# Reading a minibinder interface on a winged helix-turn-helix protein

The target is a winged helix-turn-helix domain-containing protein from Paraburkholderia, and the sequence used here may be one domain of it. Its binding site combines an arginine-rich helical surface with neighbouring strands and loops.

Target sequence: MRATRTQLAGYDSMTGAKRCTQKQMILNLFYSPHMTLTRQEIADRTNLRLSSVCGRVRELIDGEALKVRGTQKCAATGVHNETLGLPAEVAA

Starting minibinder, 87 residues: SLEDLIDFKDFAKEIETNPEAILMLDEEIEEVKEEMSPENAKKLKKIAKKYKKKVKNGTFTEKDAKKAAKEITKVMEEVIKEAKAAQ

Folding the sequences together gives this model.
Amino acid sequence: MRATRTQLAGYDSMTGAKRCTQKQMILNLFYSPHMTLTRQEIADRTNLRLSSVCGRVRELIDGEALKVRGTQKCAATGVHNETLGLPAEVAA
Amino acid sequence: SLEDLIDFKDFAKEIETNPEAILMLDEEIEEVKEEMSPENAKKLKKIAKKYKKKVKNGTFTEKDAKKAAKEITKVMEEVIKEAKAAQ
Repeated sequence: MRATRTQLAGYDSMTGAKRCTQKQMILNLFYSPHMTLTRQEIADRTNLRLSSVCGRVRELIDGEALKVRGTQKCAATGVHNETLGLPAEVAA
Repeated sequence: SLEDLIDFKDFAKEIETNPEAILMLDEEIEEVKEEMSPENAKKLKKIAKKYKKKVKNGTFTEKDAKKAAKEITKVMEEVIKEAKAAQ
């Protein structure tokens, strides 16, 4: 489920409006319940700074609009990064 | 802005669970360096060089990501404290 316009409009400032827009840009990437992206992939697709993505993703996870779905090993660094997706209802 | 500095600090914390972010550290520092003293910006650049070298050498580990997150967060706590005092 995407964040509602009411949740996004809960900010009363220019900064709050900018954050709402960034959250919506990120949520718009997840058009399928099985889709997962890393924070870097989100940044690449939105053209947001990775720091902005990290802040917005934190807020979206806290608000239950996104969740950590797993991890993905990065060949370039040899370490794992979190993958994010919609709160999916996965059949057991 | 103070919001940008807070976002950068949150980004630094997320390196612990998203270690690939270390590769973007130089770019992220450049975006916020004018919001802090040159001394603090230099500290961040030195941390970035240290861990980027470990990636290049193939010695970067998840423990290194944890250390990097702590080192950067410590600098950013001082940066944000100074920014708030200047308001």

Every structure and outcome here comes from computation, and none from a laboratory measurement. Each step makes one or more substitutions in the binder and is compared with the reference, the best design up to that point.

## Side chains on binder helices 2 and 3

Step 1. Is M24->A with E31->H an upgrade over the starting design?

Result: No, it is predicted to be a sideways move, and the start remains the reference. Alanine still touches target L50, as methionine does. Histidine keeps glutamate's contact with target R49 and adds a hydrogen bond. The substitutions could each be neutral, or their effects could cancel.

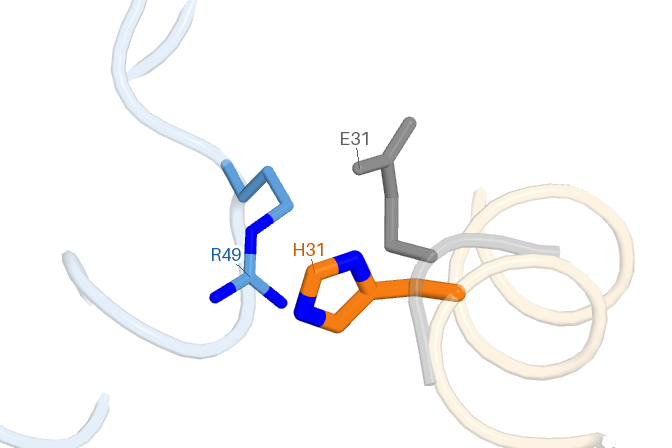
Binder E31->H beside target R49, with the old side chain in gray, the new one in orange and the target in blue. Each close-up shows one of several predicted models, with close polar atoms joined by dashes; the text goes by what most predictions agree on, which may be fewer bonds.

Step 2. Does V55->I improve or worsen binding to the target?

Result: It improves predicted binding and joins the reference. Both side chains rest against T77 in a target loop, and the larger isoleucine may fill the space from helix 3 more fully. Contacts also shift elsewhere: binder E20 moves its side-chain hydrogen bond from target N81 to T38, and binder T17 gains one to target E82.

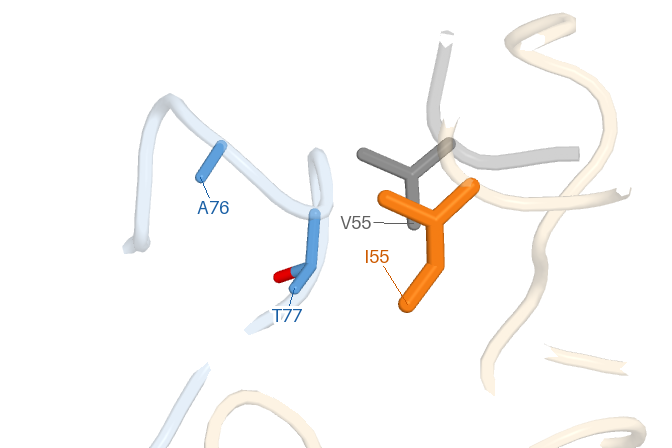
Binder V55->I with target A76 and T77.

Step 3. Is the variant with A21->G and E31->H a better binder, a worse binder or equivalent?

Result: A far better binder by prediction, and both substitutions are carried forward. Position 21 in helix 2 only grazes target L50, as either alanine or glycine. Histidine stays against target R49 and replaces the reference's salt bridge with a hydrogen bond. Binder D7 also settles against target S51, and binder E28 against target R49. This step alone cannot divide the credit.

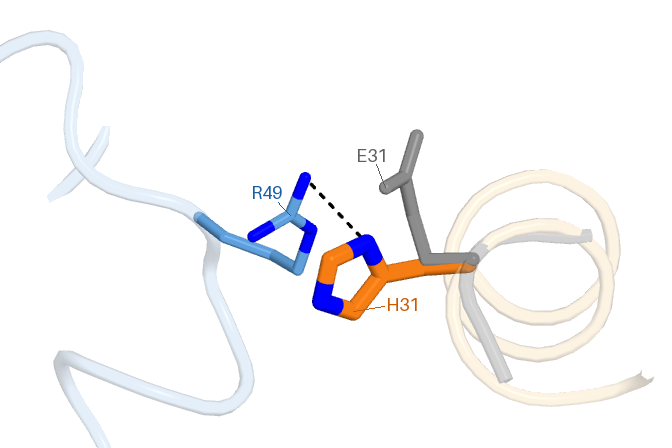
Binder E31->H with target R49.

## Facing the target's strands

Step 4. Should P19->I be considered a gain-of-binding variant?

Result: No, it shows a large loss of predicted binding and is dropped. Proline, at the start of helix 2, lies against target V79, H80 and N81. Isoleucine leans instead on target T77 and V79, with a backbone hydrogen bond to N81, while binder I55 loses touch with target T77. Proline's rigid ring may set the local shape, and isoleucine may crowd its neighbour.

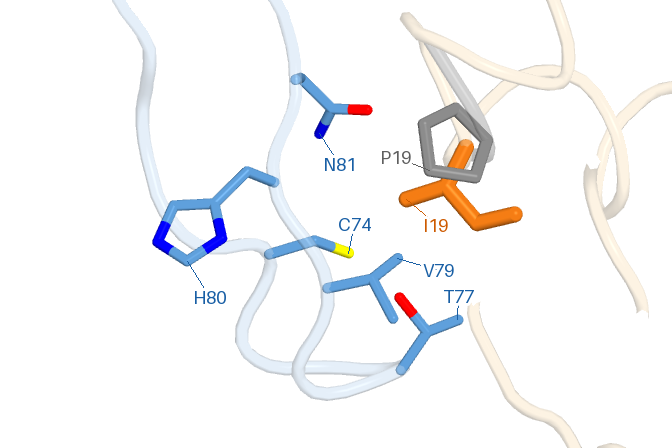
Binder P19->I with target T77, V79, H80 and N81.

Step 5. How does N18->Q fare compared with the reference?

Result: It fares far worse in the prediction, so asparagine stays. From its loop, binder N18 hydrogen-bonds to target R39 and the backbone of target E82. Glutamine touches target R39 and N81 without making those bonds. Both side chains end in an amide, which suggests that the extra length fits poorly here.

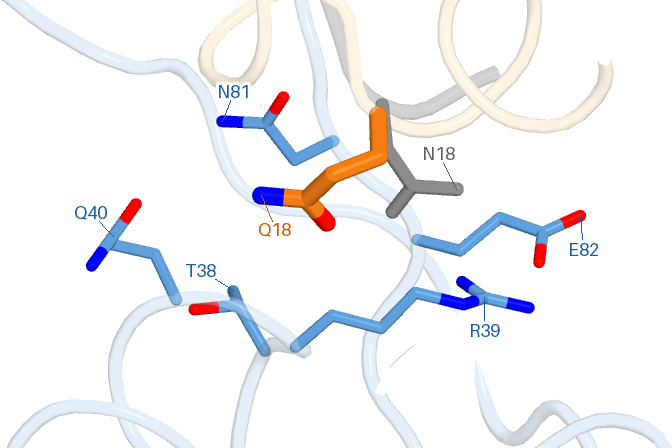
Binder N18->Q with target R39, N81 and E82.

Step 6. If we make F60->H, do we lose affinity?

Result: No, predicted affinity is about the same, and the reference stands. Phenylalanine in this binder loop covers target T77 and V79, whereas histidine scarcely reaches V79. That nonpolar contact appears to be dispensable.

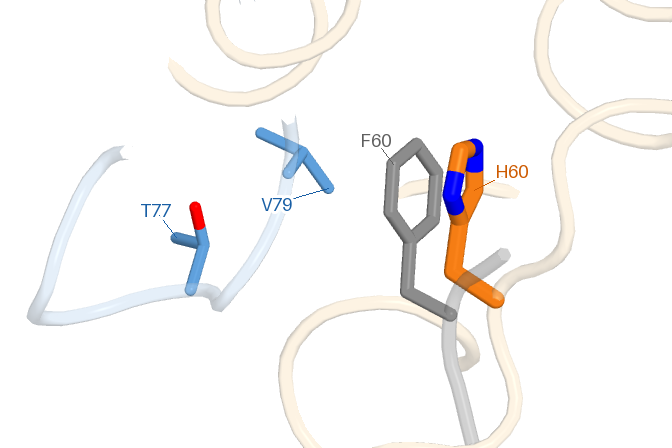
Binder F60->H with target T77 and V79.

## Around target R49, L50 and S51

Step 7. Is F11->Y with E28->D an upgrade over the reference?

Result: No, it is a large predicted downgrade, and neither is kept. Tyrosine in helix 1 retains phenylalanine's contacts with target L50, S51 and C54. In helix 2, the shorter aspartate still bonds to target S51, but loses the hydrogen bond to the L50 backbone and the contact with R49. Its reduced reach, tyrosine's added hydroxyl, or both could be responsible.

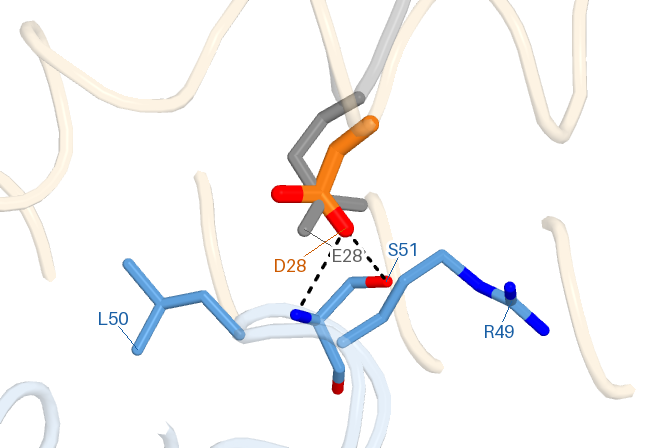
Binder E28->D with target R49, L50 and S51.

Step 8. Does E20->H with E28->D improve or worsen binding?

Result: It worsens modelled binding, and the pair is set aside. Histidine in helix 2 keeps the backbone hydrogen bond to target N81 but loses glutamate's bond to target T38. Aspartate again misses the backbone of target L50, though here it forms a salt bridge with R49. Its presence in both failed pairs casts suspicion on E28->D without isolating it.

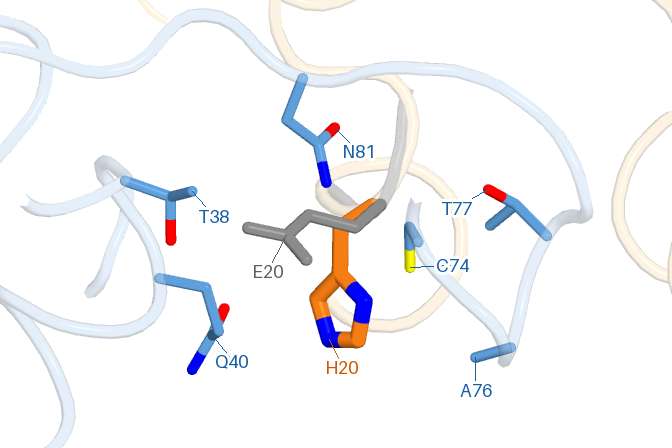
Binder E20->H with target T38, Q40, C74 and N81.

Step 9. Does E28->M give a better binder, a worse binder or an equivalent one?

Result: A far worse binder, as computed, so glutamate stays. Binder E28 hydrogen-bonds to the backbone of target L50 and S51 and to the S51 side chain. Methionine touches both residues but makes none of these bonds. A carboxylate suits the exposed backbone NH groups at the start of a helix, which probably explains why nonpolar contact cannot replace it.

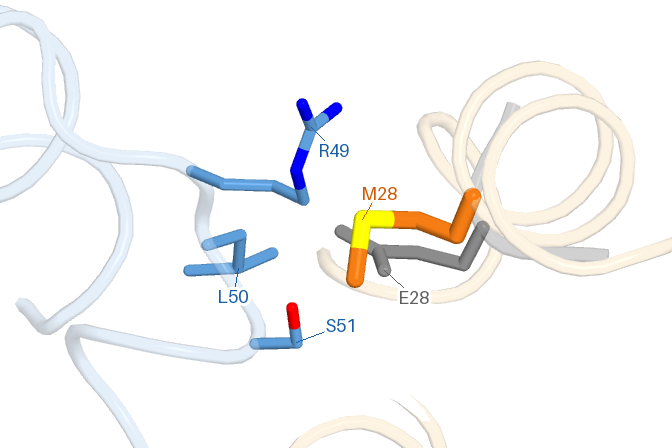
Binder E28->M with target R49, L50 and S51.

Step 10. Should E28->G be considered a gain-of-binding variant?

Result: No, predicted binding falls sharply, and the reference is unchanged. Glycine makes no lasting contact with the target, so the hydrogen bonds to L50 and S51 disappear. Binder E27 picks up a salt bridge with target R49, but a nearby charge apparently cannot stand in for a well-placed carboxylate.

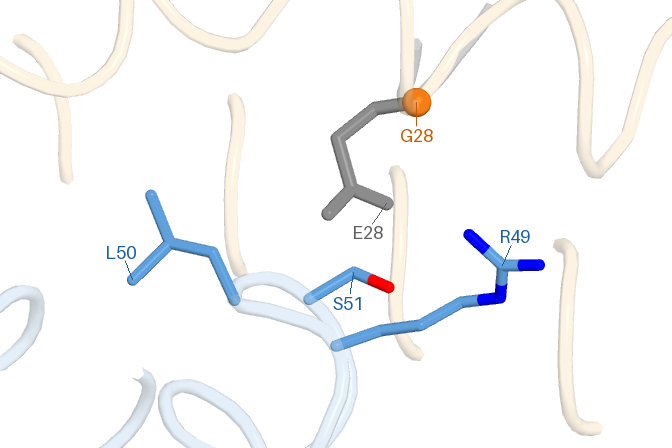
Binder E28->G with target R49, L50 and S51.

Step 11. How does H31->E fare against the target compared with the reference?

Result: It is predicted to fare worse, so histidine is retained. Glutamate restores the salt bridge with target R49 in place of histidine's hydrogen bond, while binder T17 and N18 lose hydrogen bonds elsewhere. This reversal isolates position 31 and shows that histidine helps when binder G21 is present. The local contacts do not explain why.

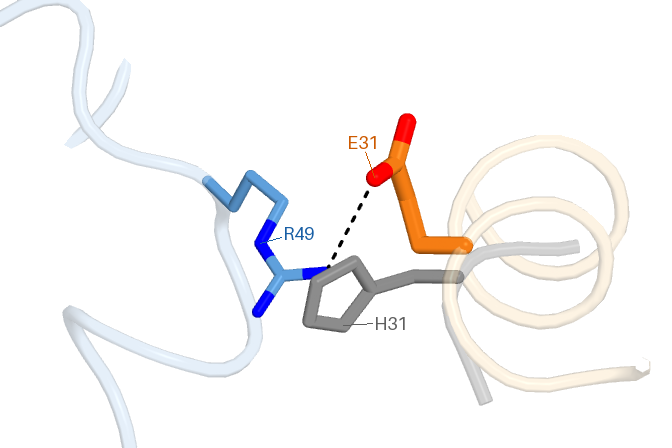
Binder H31->E with target R49.

## Along binder helices 1 and 2

Step 12. If we make E14->D, do we lose affinity?

Result: No, predicted affinity rises greatly, and D14 enters the reference. Both acids form salt bridges from helix 1 to target R39 and R58, but aspartate also nestles against R39 and C54. Binder D10 now meets target C54 and G55, and binder K13 meets target R58. The shorter side chain may let the helix sit closer. The gain comes although binder T17 and N18 lose hydrogen bonds, so those bonds alone are unlikely to explain steps 5 and 11.

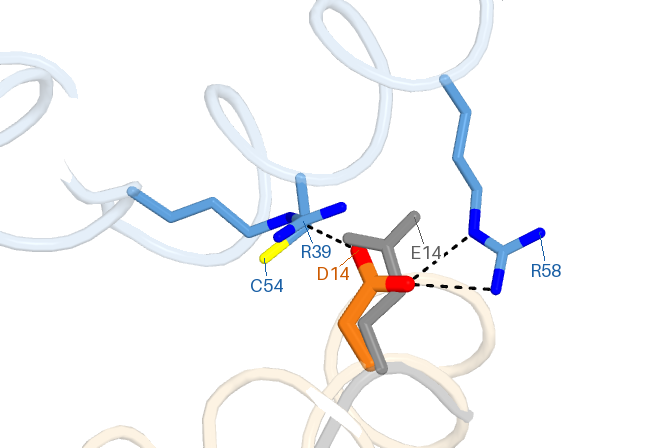
Binder E14->D with target R39, C54 and R58.

Step 13. Is E20->L an upgrade over the reference?

Result: No, it is a sideways move in predicted binding and is not kept. Leucine gives up the hydrogen bond to target T38, but still lies against target Q40 and C74 and bonds through its backbone to N81. The acid seems unnecessary at this position.

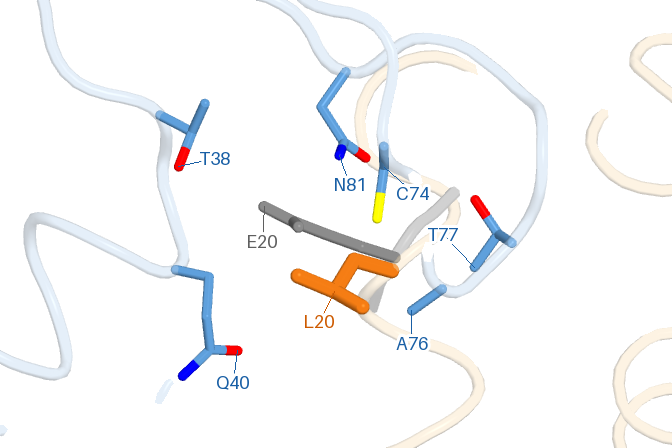
Binder E20->L with target T38, Q40, C74 and N81.

Step 14. Does H31->M improve or worsen binding?

Result: Neither; the prediction looks neutral, and histidine stays. In the current reference, histidine rests against target R49 without a hydrogen bond, and methionine does likewise. Together with step 11, this suggests that a largely uncharged side chain suits the position better than glutamate.

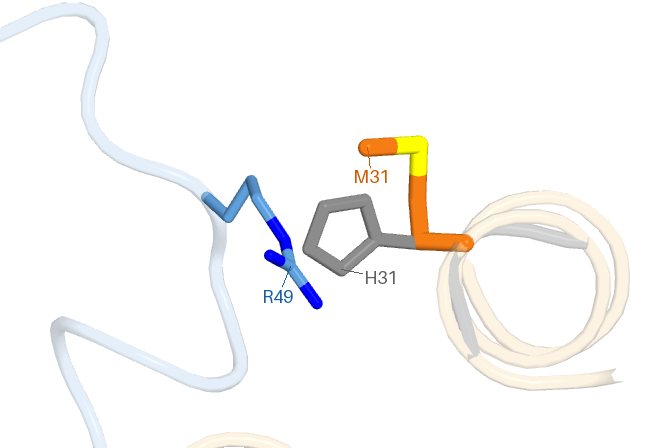
Binder H31->M with target R49.

Step 15. Is the variant with E3->L and F11->V a better binder, a worse binder or equivalent?

Result: A far worse binder by prediction, and both helix 1 substitutions are dropped. Leucine still touches target T15 and R19 but cannot form glutamate's salt bridge with R19, although binder D7 gains one. Valine still meets target L50, S51 and C54, with a much smaller side chain that is less at home in a helix. Lost charge, lost bulk or both may be the cause.

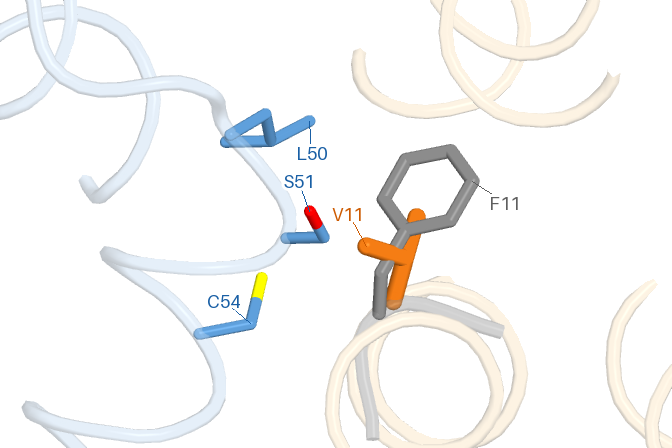
Binder F11->V with target L50, S51 and C54.

Step 16. Should T17->Y be considered a gain-of-binding variant?

Result: No, computed binding is about level, so threonine remains. At the end of helix 1, either residue touches target E82 and forms a backbone-to-backbone hydrogen bond with it. Reliance on the backbone may be why such a different side chain is tolerated.

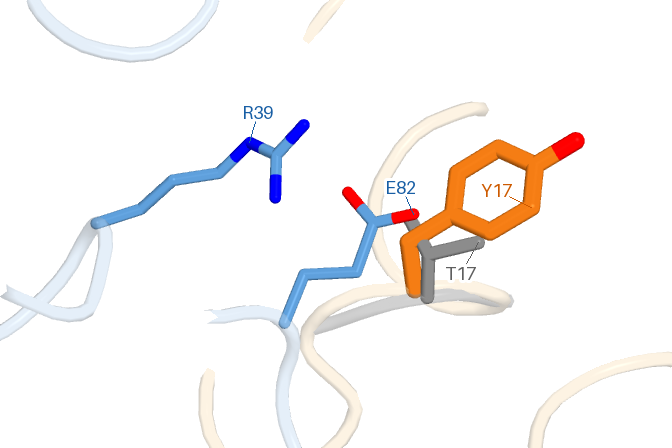
Binder T17->Y with target R39 and E82.

Step 17. How does K13->R fare compared with the reference?

Result: It is predicted to fare about equally, and lysine stays. Both side chains reach from helix 1 to target R58 and place a positive charge near it. The substitution preserves the contact along with any repulsion.

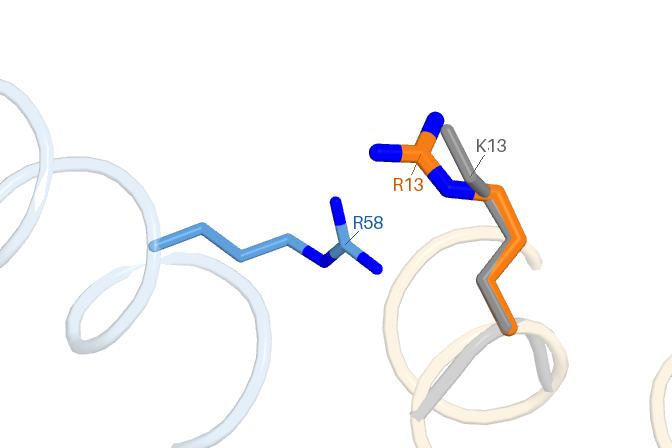
Binder K13->R with target R58.

## The whole interface

The best design overall is the reference from step 12. It carries E14->D, A21->G, E31->H and V55->I, is predicted to bind far better than the start, and has a confidently modelled interface.

Final sequence: SLEDLIDFKDFAKDIETNPEGILMLDEEIEHVKEEMSPENAKKLKKIAKKYKKKIKNGTFTEKDAKKAAKEITKVMEEVIKEAKAAQ

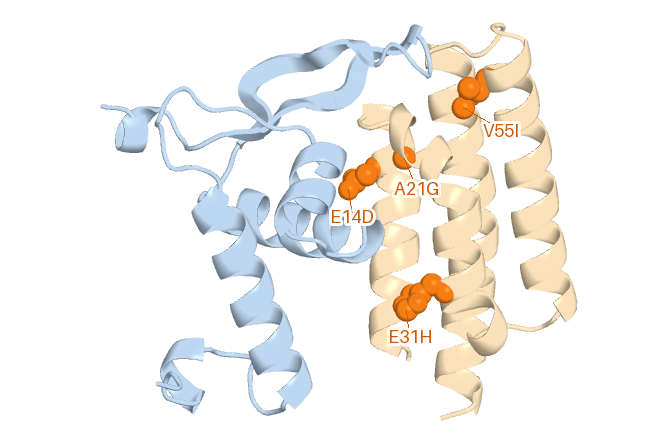
The final complex, with the target in pale blue, the binder in pale orange and the side chains that differ from the start as orange spheres.

## What this target wants from a binder

The predictions favor an acidic face on helix 1 opposite the target's arginines. Binder E3 pairs with target R19, binder D7 with target R56, binder D10 with target R58, and binder D14 with target R39 and R58. Length matters as well as charge, since aspartate is strongly preferred to glutamate at 14. Among these acids, binder F11 covers target L50, S51 and C54.

Beyond that helix, the predictions favor glutamate at binder position 28, where it reaches the backbone of target L50 and S51, and asparagine and proline at 18 and 19 beside the target's strands. Histidine or methionine suits position 31 in designs with glycine at 21, though that glycine is never tested alone. Isoleucine is preferred to valine at 55, even though it is not among the final design's steady contacts. Binder positions 13, 17, 20 and 60 tolerate the single substitutions tried.

The predictions argue against methionine or glycine at 28, glutamine at 18, isoleucine at 19 and a return to glutamate at 31. Aspartate at 28, tyrosine or valine at 11, leucine at 3 and histidine at 20 also call for caution, although each is tested only as part of a pair.